Side-chain swaps in a minibinder against a Sphingomonas acyl-CoA thioesterase

Target, acyl-CoA thioesterase from Sphingomonas sp.: MTEAPPDRAPDIRVTVMAADANPYGTAFVGWLFGQMALAGGSLASRLTGKRAPVVAADGFKFLAPVDVGDELSVWAEVAGEGKTSLTIATQAWKRDRHGESVARVAEGQFVFVGVDQ

Starting binder and first parent sequence: SGVRIIRIDFNIPLQPGEEVDSILRDIRPYLEEIDLFDEDDDEIDMEAEELDDGSVDIHVTIKKRN

Modelled complex:
Amino acid sequence: MTEAPPDRAPDIRVTVMAADANPYGTAFVGWLFGQMALAGGSLASRLTGKRAPVVAADGFKFLAPVDVGDELSVWAEVAGEGKTSLTIATQAWKRDRHGESVARVAEGQFVFVGVDQ
Amino acid sequence: SGVRIIRIDFNIPLQPGEEVDSILRDIRPYLEEIDLFDEDDDEIDMEAEELDDGSVDIHVTIKKRN
């Protein structure tokens, strides 16, 4: 298990805002999943050169809560290729607002399909 | 081809006083916002199980018409 995030620029880096969190200050998991989908979709669109909607999402685990003020970072990378599809692995990490602690908070894979080959 | 099925497994720590049904309601609009779920055309099933460690497992199945 990797103790550190990938050593490259993330595809998305964003601070969690109150608007995307529940009343206790924890980011909604749907919002976090959406950030991962955006990261994967951006990569899929760049690689196919066209629209690439999600057609599957498998094995998503949300490993730790993310709080308002935390820095969320998402990495996407190709895990597999089909004739018209890309399997893209995503992982999300947080950095505590008030320190240097980092933790993996989510991981999973998307399958994207490019429209028209 | 005609029907696509998306399966998503969520394991989410349950906050004090938080109800599982509230978590499910909160997830649904985000799935729609990112186009995984269209309320008019798609079917969605969400099942949840509260675990002994205070987390909840949520299994989402979306049957896409398109």
């Amino acid at each position: 298990m990797t103790e550190a995030p990938p050593d490259r620029a993330p595809d998305i880096r964003v601070t969690v805002m109150a608007a995307d969190a529940n009343p206790y200050g924890t980011a909604f998991v749907g919002w976090l999943f959406g950030q991962m989908a955006l990261a994967g979709g951006s990569l899929a669109s760049r690689l196919t050169g066209k629209r690439a909607p999600v057609v599957a999402a498998d094995g998503f685990k949300f490993l730790a809560p993310v709080d308002v003020g935390d820095e969320l970072s998402v990495w996407a990378e190709v895990a597999g290729e089909g004739k018209t599809s890309l399997t893209i692995a995503t992982q999300a990490w947080k950095r505590d607002r008030h320190g240097e602690s980092v933790a993996r908070v989510a991981e999973g894979q998307f399958v994207f399909v490019g429209v028209d080959q | 081809s005609g029907v696509r099925i998306i399966r998503i497994d969520f394991n989410i720590p349950l906050q004090p006083g938080e109800e599982v049904d509230s978590i499910l309601r909160d997830i649904r609009p985000y799935l729609e916002e990112i186009d995984l779920f269209d309320e008019d055309d798609d079917e969605i099933d969400m099942e949840a199980e509260e675990l002994d460690d205070g987390s909840v497992d949520i299994h989402v199945t979306i049957k896409k018409r398109n």

All structures and all gains, losses and ties in binding below were computed, not measured.

1. Seemingly, the D26Y/L36Y variant had lower predicted affinity than the parent sequence. Binder D26, in the first helix, had rested against target F28, and loop residue L36 against target V54. The variant could not be placed reliably, so crowding by either tyrosine remained a guess.

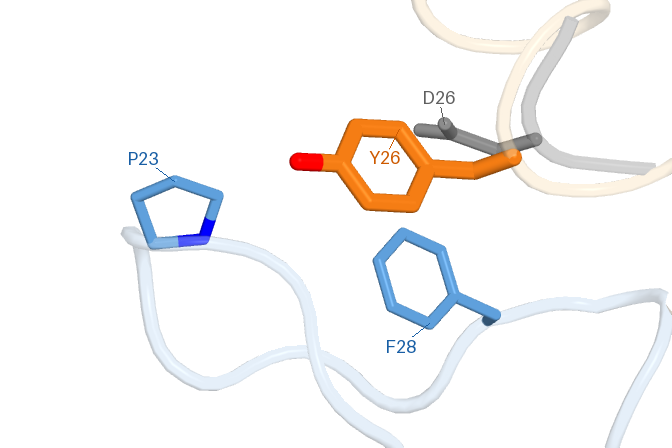
D26Y overlaid on the earlier pose near target P23 and F28, with the old side chain gray, the new one orange and target residues blue. Dashes in these pictures mark polar contacts in a single prediction; the text counts only contacts that most of the models share.

2. Relative to the parent sequence, R4Y/I6D/F10W made a poorer predicted binder. In the binder's first strand, R4 had grazed target V55, I6 had packed against it, and F10 had met target F33 and F62. No dependable pose emerged. A charge beside valine or an oversized ring among the phenylalanines could each have been costly.

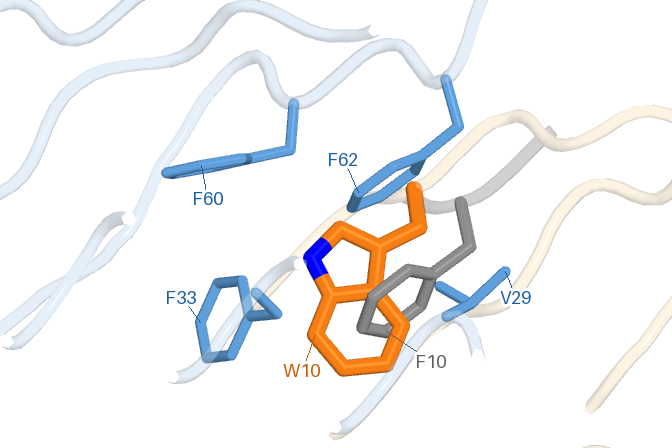
F10W with target V29, F33, F60 and F62.

3. R4K/R7N/F10P was flagged down for predicted affinity. Binder R4 and R7 had only brushed the target strand, at V55 and at A57 and D58 respectively. The new pose was uncertain, but proline was a plausible culprit: it removed the F10 ring, lacks a backbone NH and fits strands poorly.

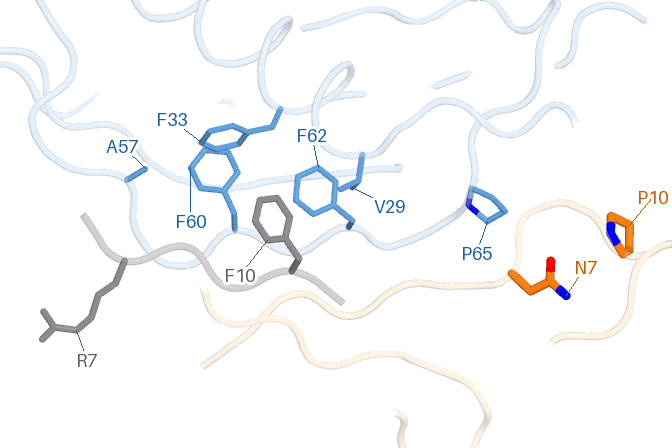
F10P and R7N overlaid on the earlier pose, with target V29, F33, A57, F60, F62 and P65.

4. Looked at R4L/D26L/I34Y. Predicted call: reduced binding. Binder loop residue I34 had leaned on target F33, D26 on target F28, and R4 faintly on target V55. Exchanging two charges for leucines and enlarging I34 gave no trustworthy complex, and the cause stayed unresolved.

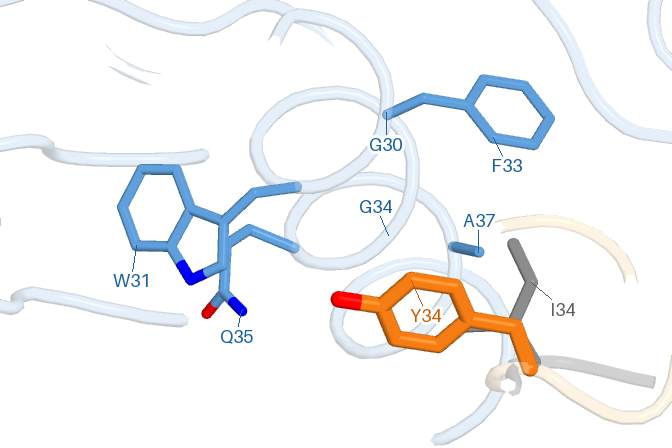
I34Y with target G30, W31, F33, G34, Q35 and A37.

5. The N11D/Y30L variant's modelled affinity fell below that of the parent sequence. Binder Y30, on the helix, had covered target F28, G30 and W31, while N11 had hardly reached target F62. Leucine may have covered that patch less well than a flat ring, though the pose was unreliable and the added charge could also have mattered.

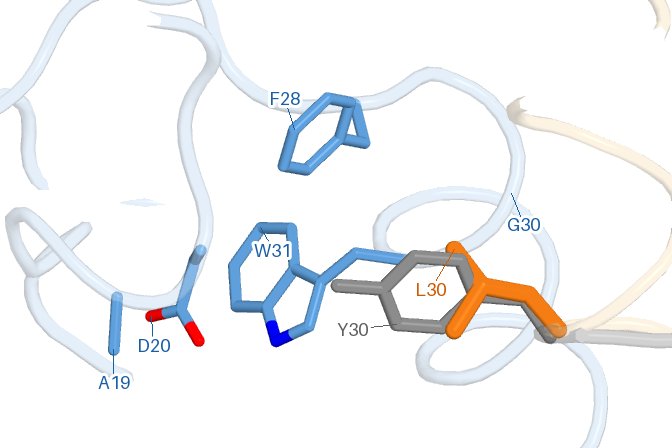
Y30L with target A19, D20, F28, G30 and W31.

6. Against the parent sequence, R4Q/D9L/D26V made a far poorer predicted binder. Binder R4 and D9 had made marginal contact with target V55 and F60, and D26 had lain against target F28. With no credible pose, these contacts did not explain so large a drop.

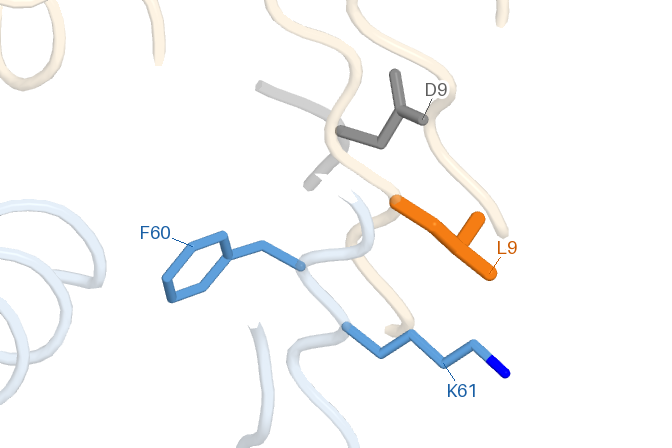
D9L with target F60 and K61.

7. D9T was flagged up for predicted affinity and became the parent sequence. Where aspartate had just skimmed target F60, binder T9 formed backbone-to-backbone hydrogen bonds with target A57 and F60, plus hydrogen bonds to D58 and the G59 backbone. Threonine favors strands and probably helped the two backbones pair. It also removed a negative charge near target D58.

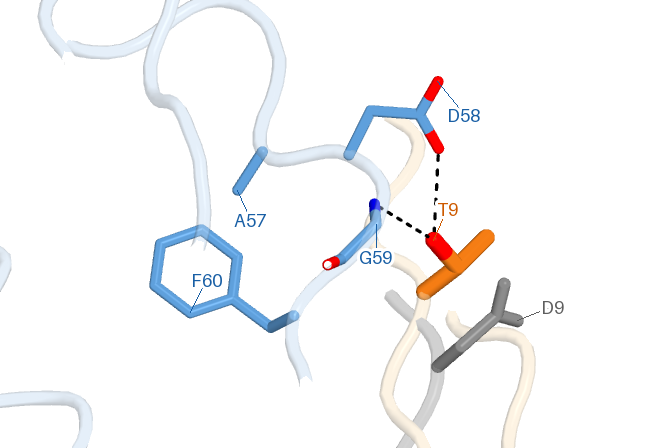
D9T with target A57, D58, G59 and F60.

8. Looked at I6L/Y30F. Predicted call: about the same binding, so the parent sequence stayed. Binder L6 extended its packing from target V55 to V54 and A56. F30 still covered target F28, G30 and W31, suggesting the hydroxyl was dispensable. Binder R7 paired with the target V55 backbone and D35 formed a salt bridge with target R51, while T9 lost its bond to target D58.

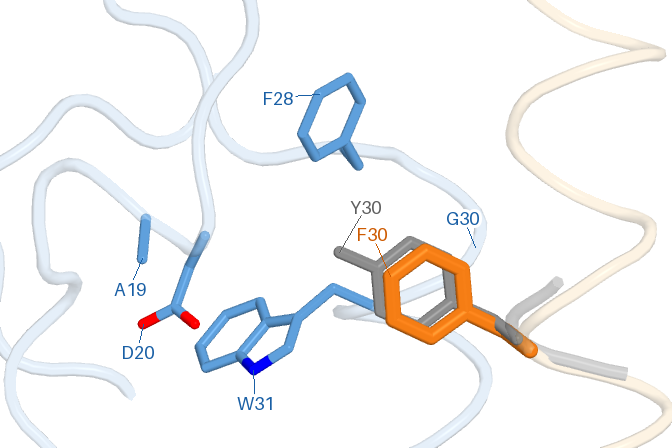
Y30F with target A19, D20, F28, G30 and W31.

9. The F10M/I12T variant's computed affinity was far higher than that of the parent sequence, which it replaced. Binder M10 kept target F33 and F62 and added F60, while T12 met target V29 and F62 as isoleucine had. Flexible methionine may have fitted the aromatic cluster better than a rigid ring, although neither swap was tried alone. Binder R7 gained backbone pairing with target V55, and T9 lost its bond to target D58.

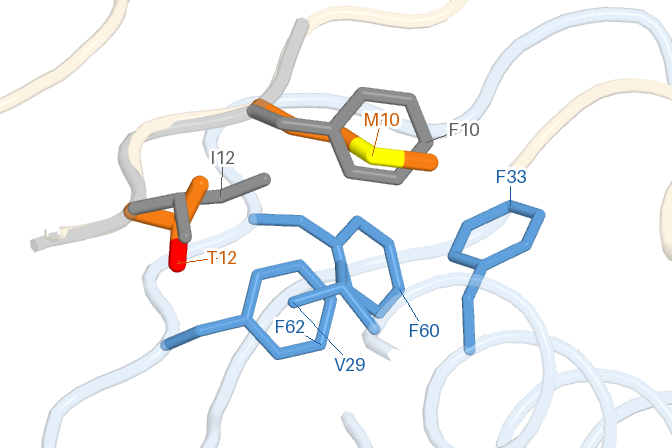
F10M and I12T with target V29, F33, F60 and F62.

10. Relative to the parent sequence, I8E/Y30W made a much poorer predicted binder, with no reliable pose. Binder I8 had packed against target F33 and A57, where a carboxylate would probably be expensive to bury. Tryptophan also added bulk against target F28, G30 and W31 and removed the tyrosine that had hydrogen-bonded to target D20 in the parent.

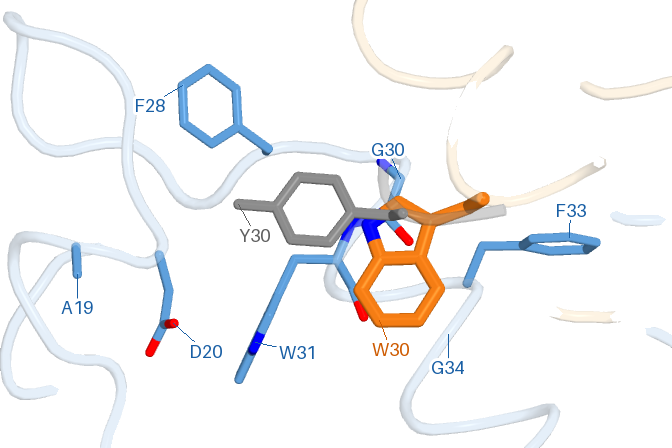
Y30W with target A19, D20, F28, G30, W31, F33 and G34.

11. L36Q/D41I was flagged up for predicted affinity and was carried forward. Binder position 36 gave up packing on target V54 and hydrogen-bonded through its backbone to target R51. Neighboring D35 now packed against target V54 and bonded to its backbone, and binder I34 reached target F110, suggesting the loop had resettled. Binder I8 lost target F33, and Y30 its bond to target D20. Position 41, in the second strand, made no lasting target contact either way.

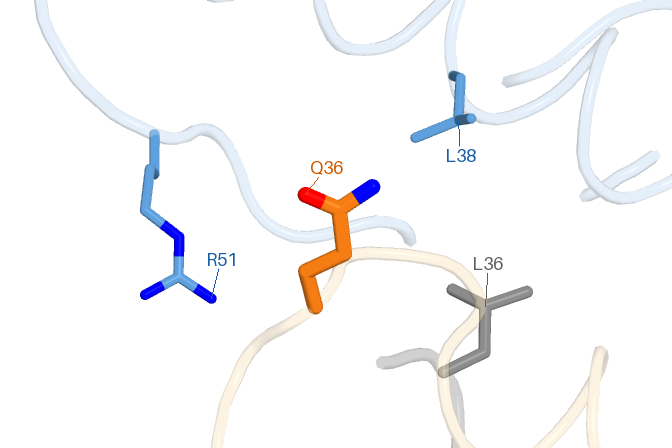
L36Q with target L38 and R51, the old binder overlaid on the new pose.

12. Looked at L31F. Predicted call: greatly reduced binding. Binder L31, on the helix, had packed against target F33, and the new ring touched both F33 and V54. However, binder D35 lost its bond to the target V54 backbone, and F37 left target A52. The larger side chain apparently disturbed the neighboring loop, outweighing its extra contact.

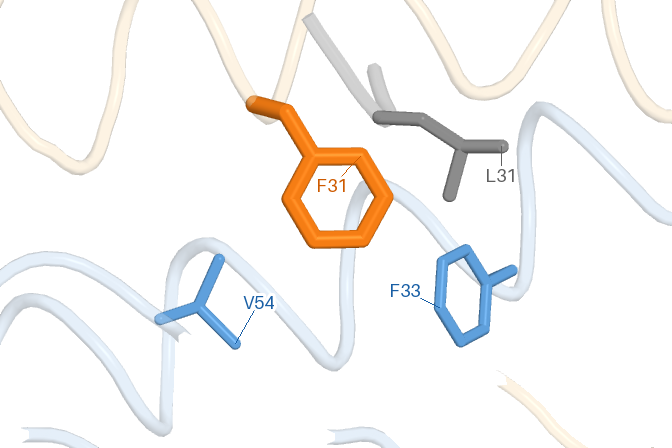
L31F with target F33 and V54, the old binder overlaid on the new pose.

13. The D26A/L31S variant's predicted affinity was far below that of the parent sequence, and its placement was uncertain. Both swaps shortened binder helix side chains, which had contacted target F28 and F33 respectively. Small, polar serine probably left F33 poorly covered, though alanine could have shared the blame.

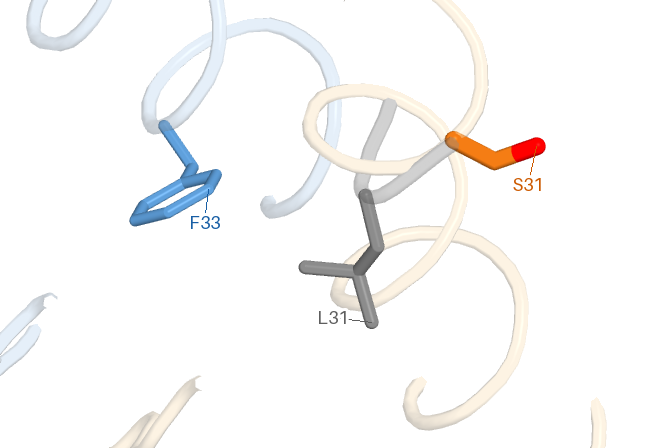
L31S overlaid on the earlier pose beside target F33.

14. T12I/Y30H made a roughly equivalent predicted binder to the parent sequence and was not kept. Binder T12 had by then touched only target F62, and isoleucine regained V29. H30 lay on target G30 and W31 as tyrosine had, adding a hydrogen bond to the G30 backbone. The additions brought no clear benefit.

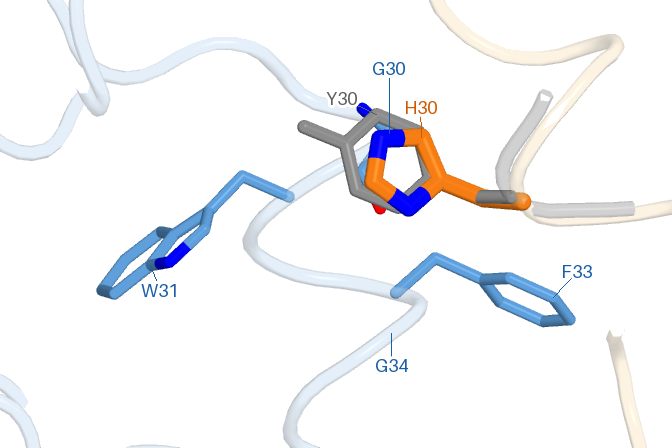
Y30H with target G30, W31, F33 and G34.

15. T12I/E19K/I27L was flagged up for predicted affinity and became the parent sequence. Binder I12 again added target V29 to F62, and I8 recovered target F33, while I34 lost target F110. Binder loop position 19 had no stable target contact before or after. On the helix, L27 grazed target G30, where isoleucine had grazed V29 too. T12I had also appeared in the preceding tie, so it could not be credited alone.

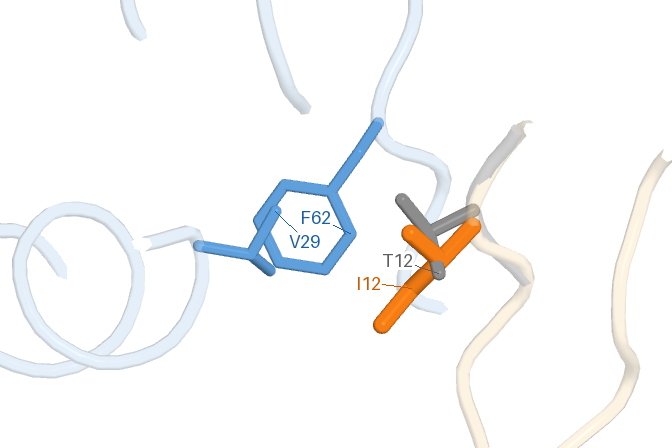
T12I with target V29 and F62.

16. Looked at P29Y/Y30H. Predicted call: reduced binding. Binder helix position 29 stayed clear of the target, and H30 kept target F28, G30 and W31. Farther away, binder R4 and D35 lost their bonds to the target V54 backbone, and R7 its pairing with target V55. Replacing proline may have shifted the helix and loosened that end of the interface.

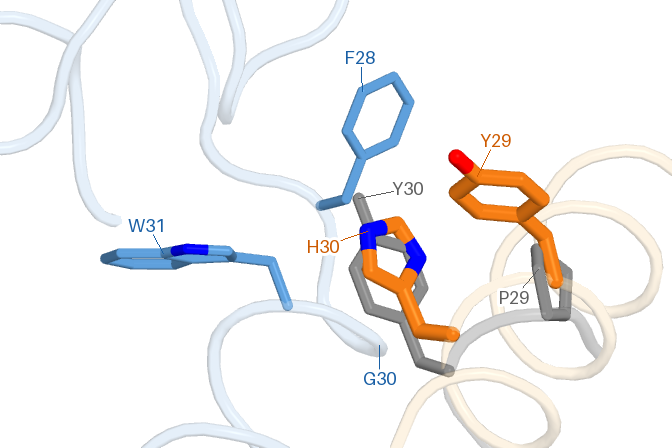
Y30H and P29Y with target F28, G30 and W31.

17. The Y30H/D35K variant's expected affinity was lower than that of the parent sequence. Binder H30 preserved tyrosine's packing partners, but K35 lost aspartate's packing and hydrogen bond at target V54 and merely brushed target R51. Binder R4 also slipped off target P53 and V55. Lysine seemed the likelier cause, since it cannot accept a hydrogen bond and brought positive charge toward an arginine.

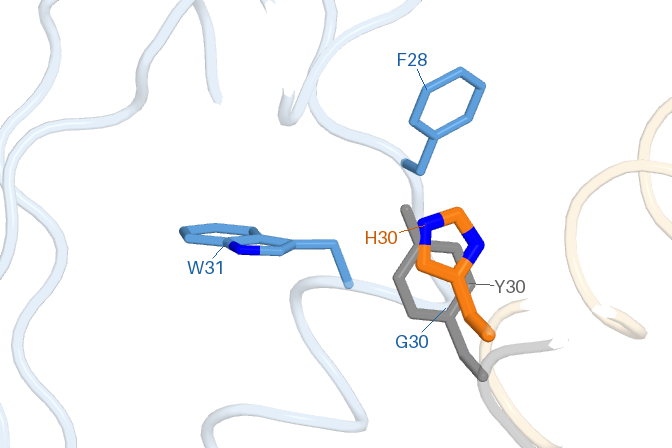
Y30H from the Y30H/D35K variant, with target F28, G30 and W31.

18. Relative to the parent sequence, Y30H/S55T made an essentially equivalent predicted binder and was not kept. Binder H30 again covered target F28, G30 and W31, and position 55, in the third strand, remained outside the interface. Binder E39 gained a salt bridge with target R51, perhaps offset by binder R4 approaching the same positive charge.

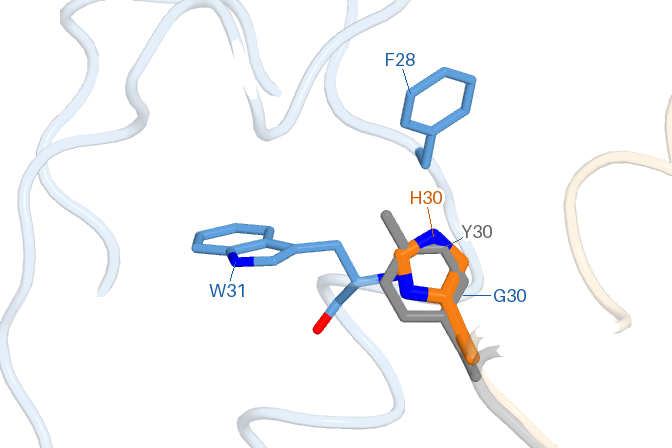
Y30H from the Y30H/S55T variant, with target F28, G30 and W31.

The best design was variant 15, with a confidently modelled interface and far better predicted binding than the start. It carried D9T, F10M, E19K, I27L, L36Q and D41I, with position 12 back at isoleucine.

Final binder: SGVRIIRITMNIPLQPGEKVDSILRDLRPYLEEIDQFDEDIDEIDMEAEELDDGSVDIHVTIKKRN

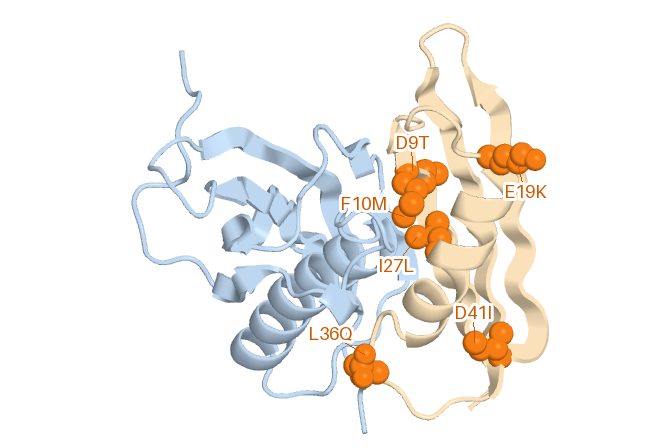
The final complex, with the target pale blue, the binder pale orange and side chains differing from the start as orange spheres.

For this target, the predictions favored a binder strand pairing through R7, T9 and N11 with the target backbone from V55 to F62. Threonine at binder position 9 was the only isolated gain. The alternating binder residues were best left hydrophobic: I6 against target V54 and V55, I8 against F33 and A57, and M10 among F33, F60 and F62. Binder position 12, beside target V29 and F62, accepted isoleucine or threonine.

On the binder helix, the predictions favored a modest ring at 30 (tyrosine, phenylalanine or histidine) over target F28, G30 and W31, and leucine at 31 against target F33. In the following loop, binder I34 also met target F33, D35 held the target V54 backbone, and F37 covered target R51 through P53.

The clearest swap to avoid was phenylalanine at binder position 31. Also disfavored, though only in combinations, were acidic residues at 6 or 8, proline or tryptophan at 10, serine at 31, lysine at 35, and every replacement tried for binder R4 or D26.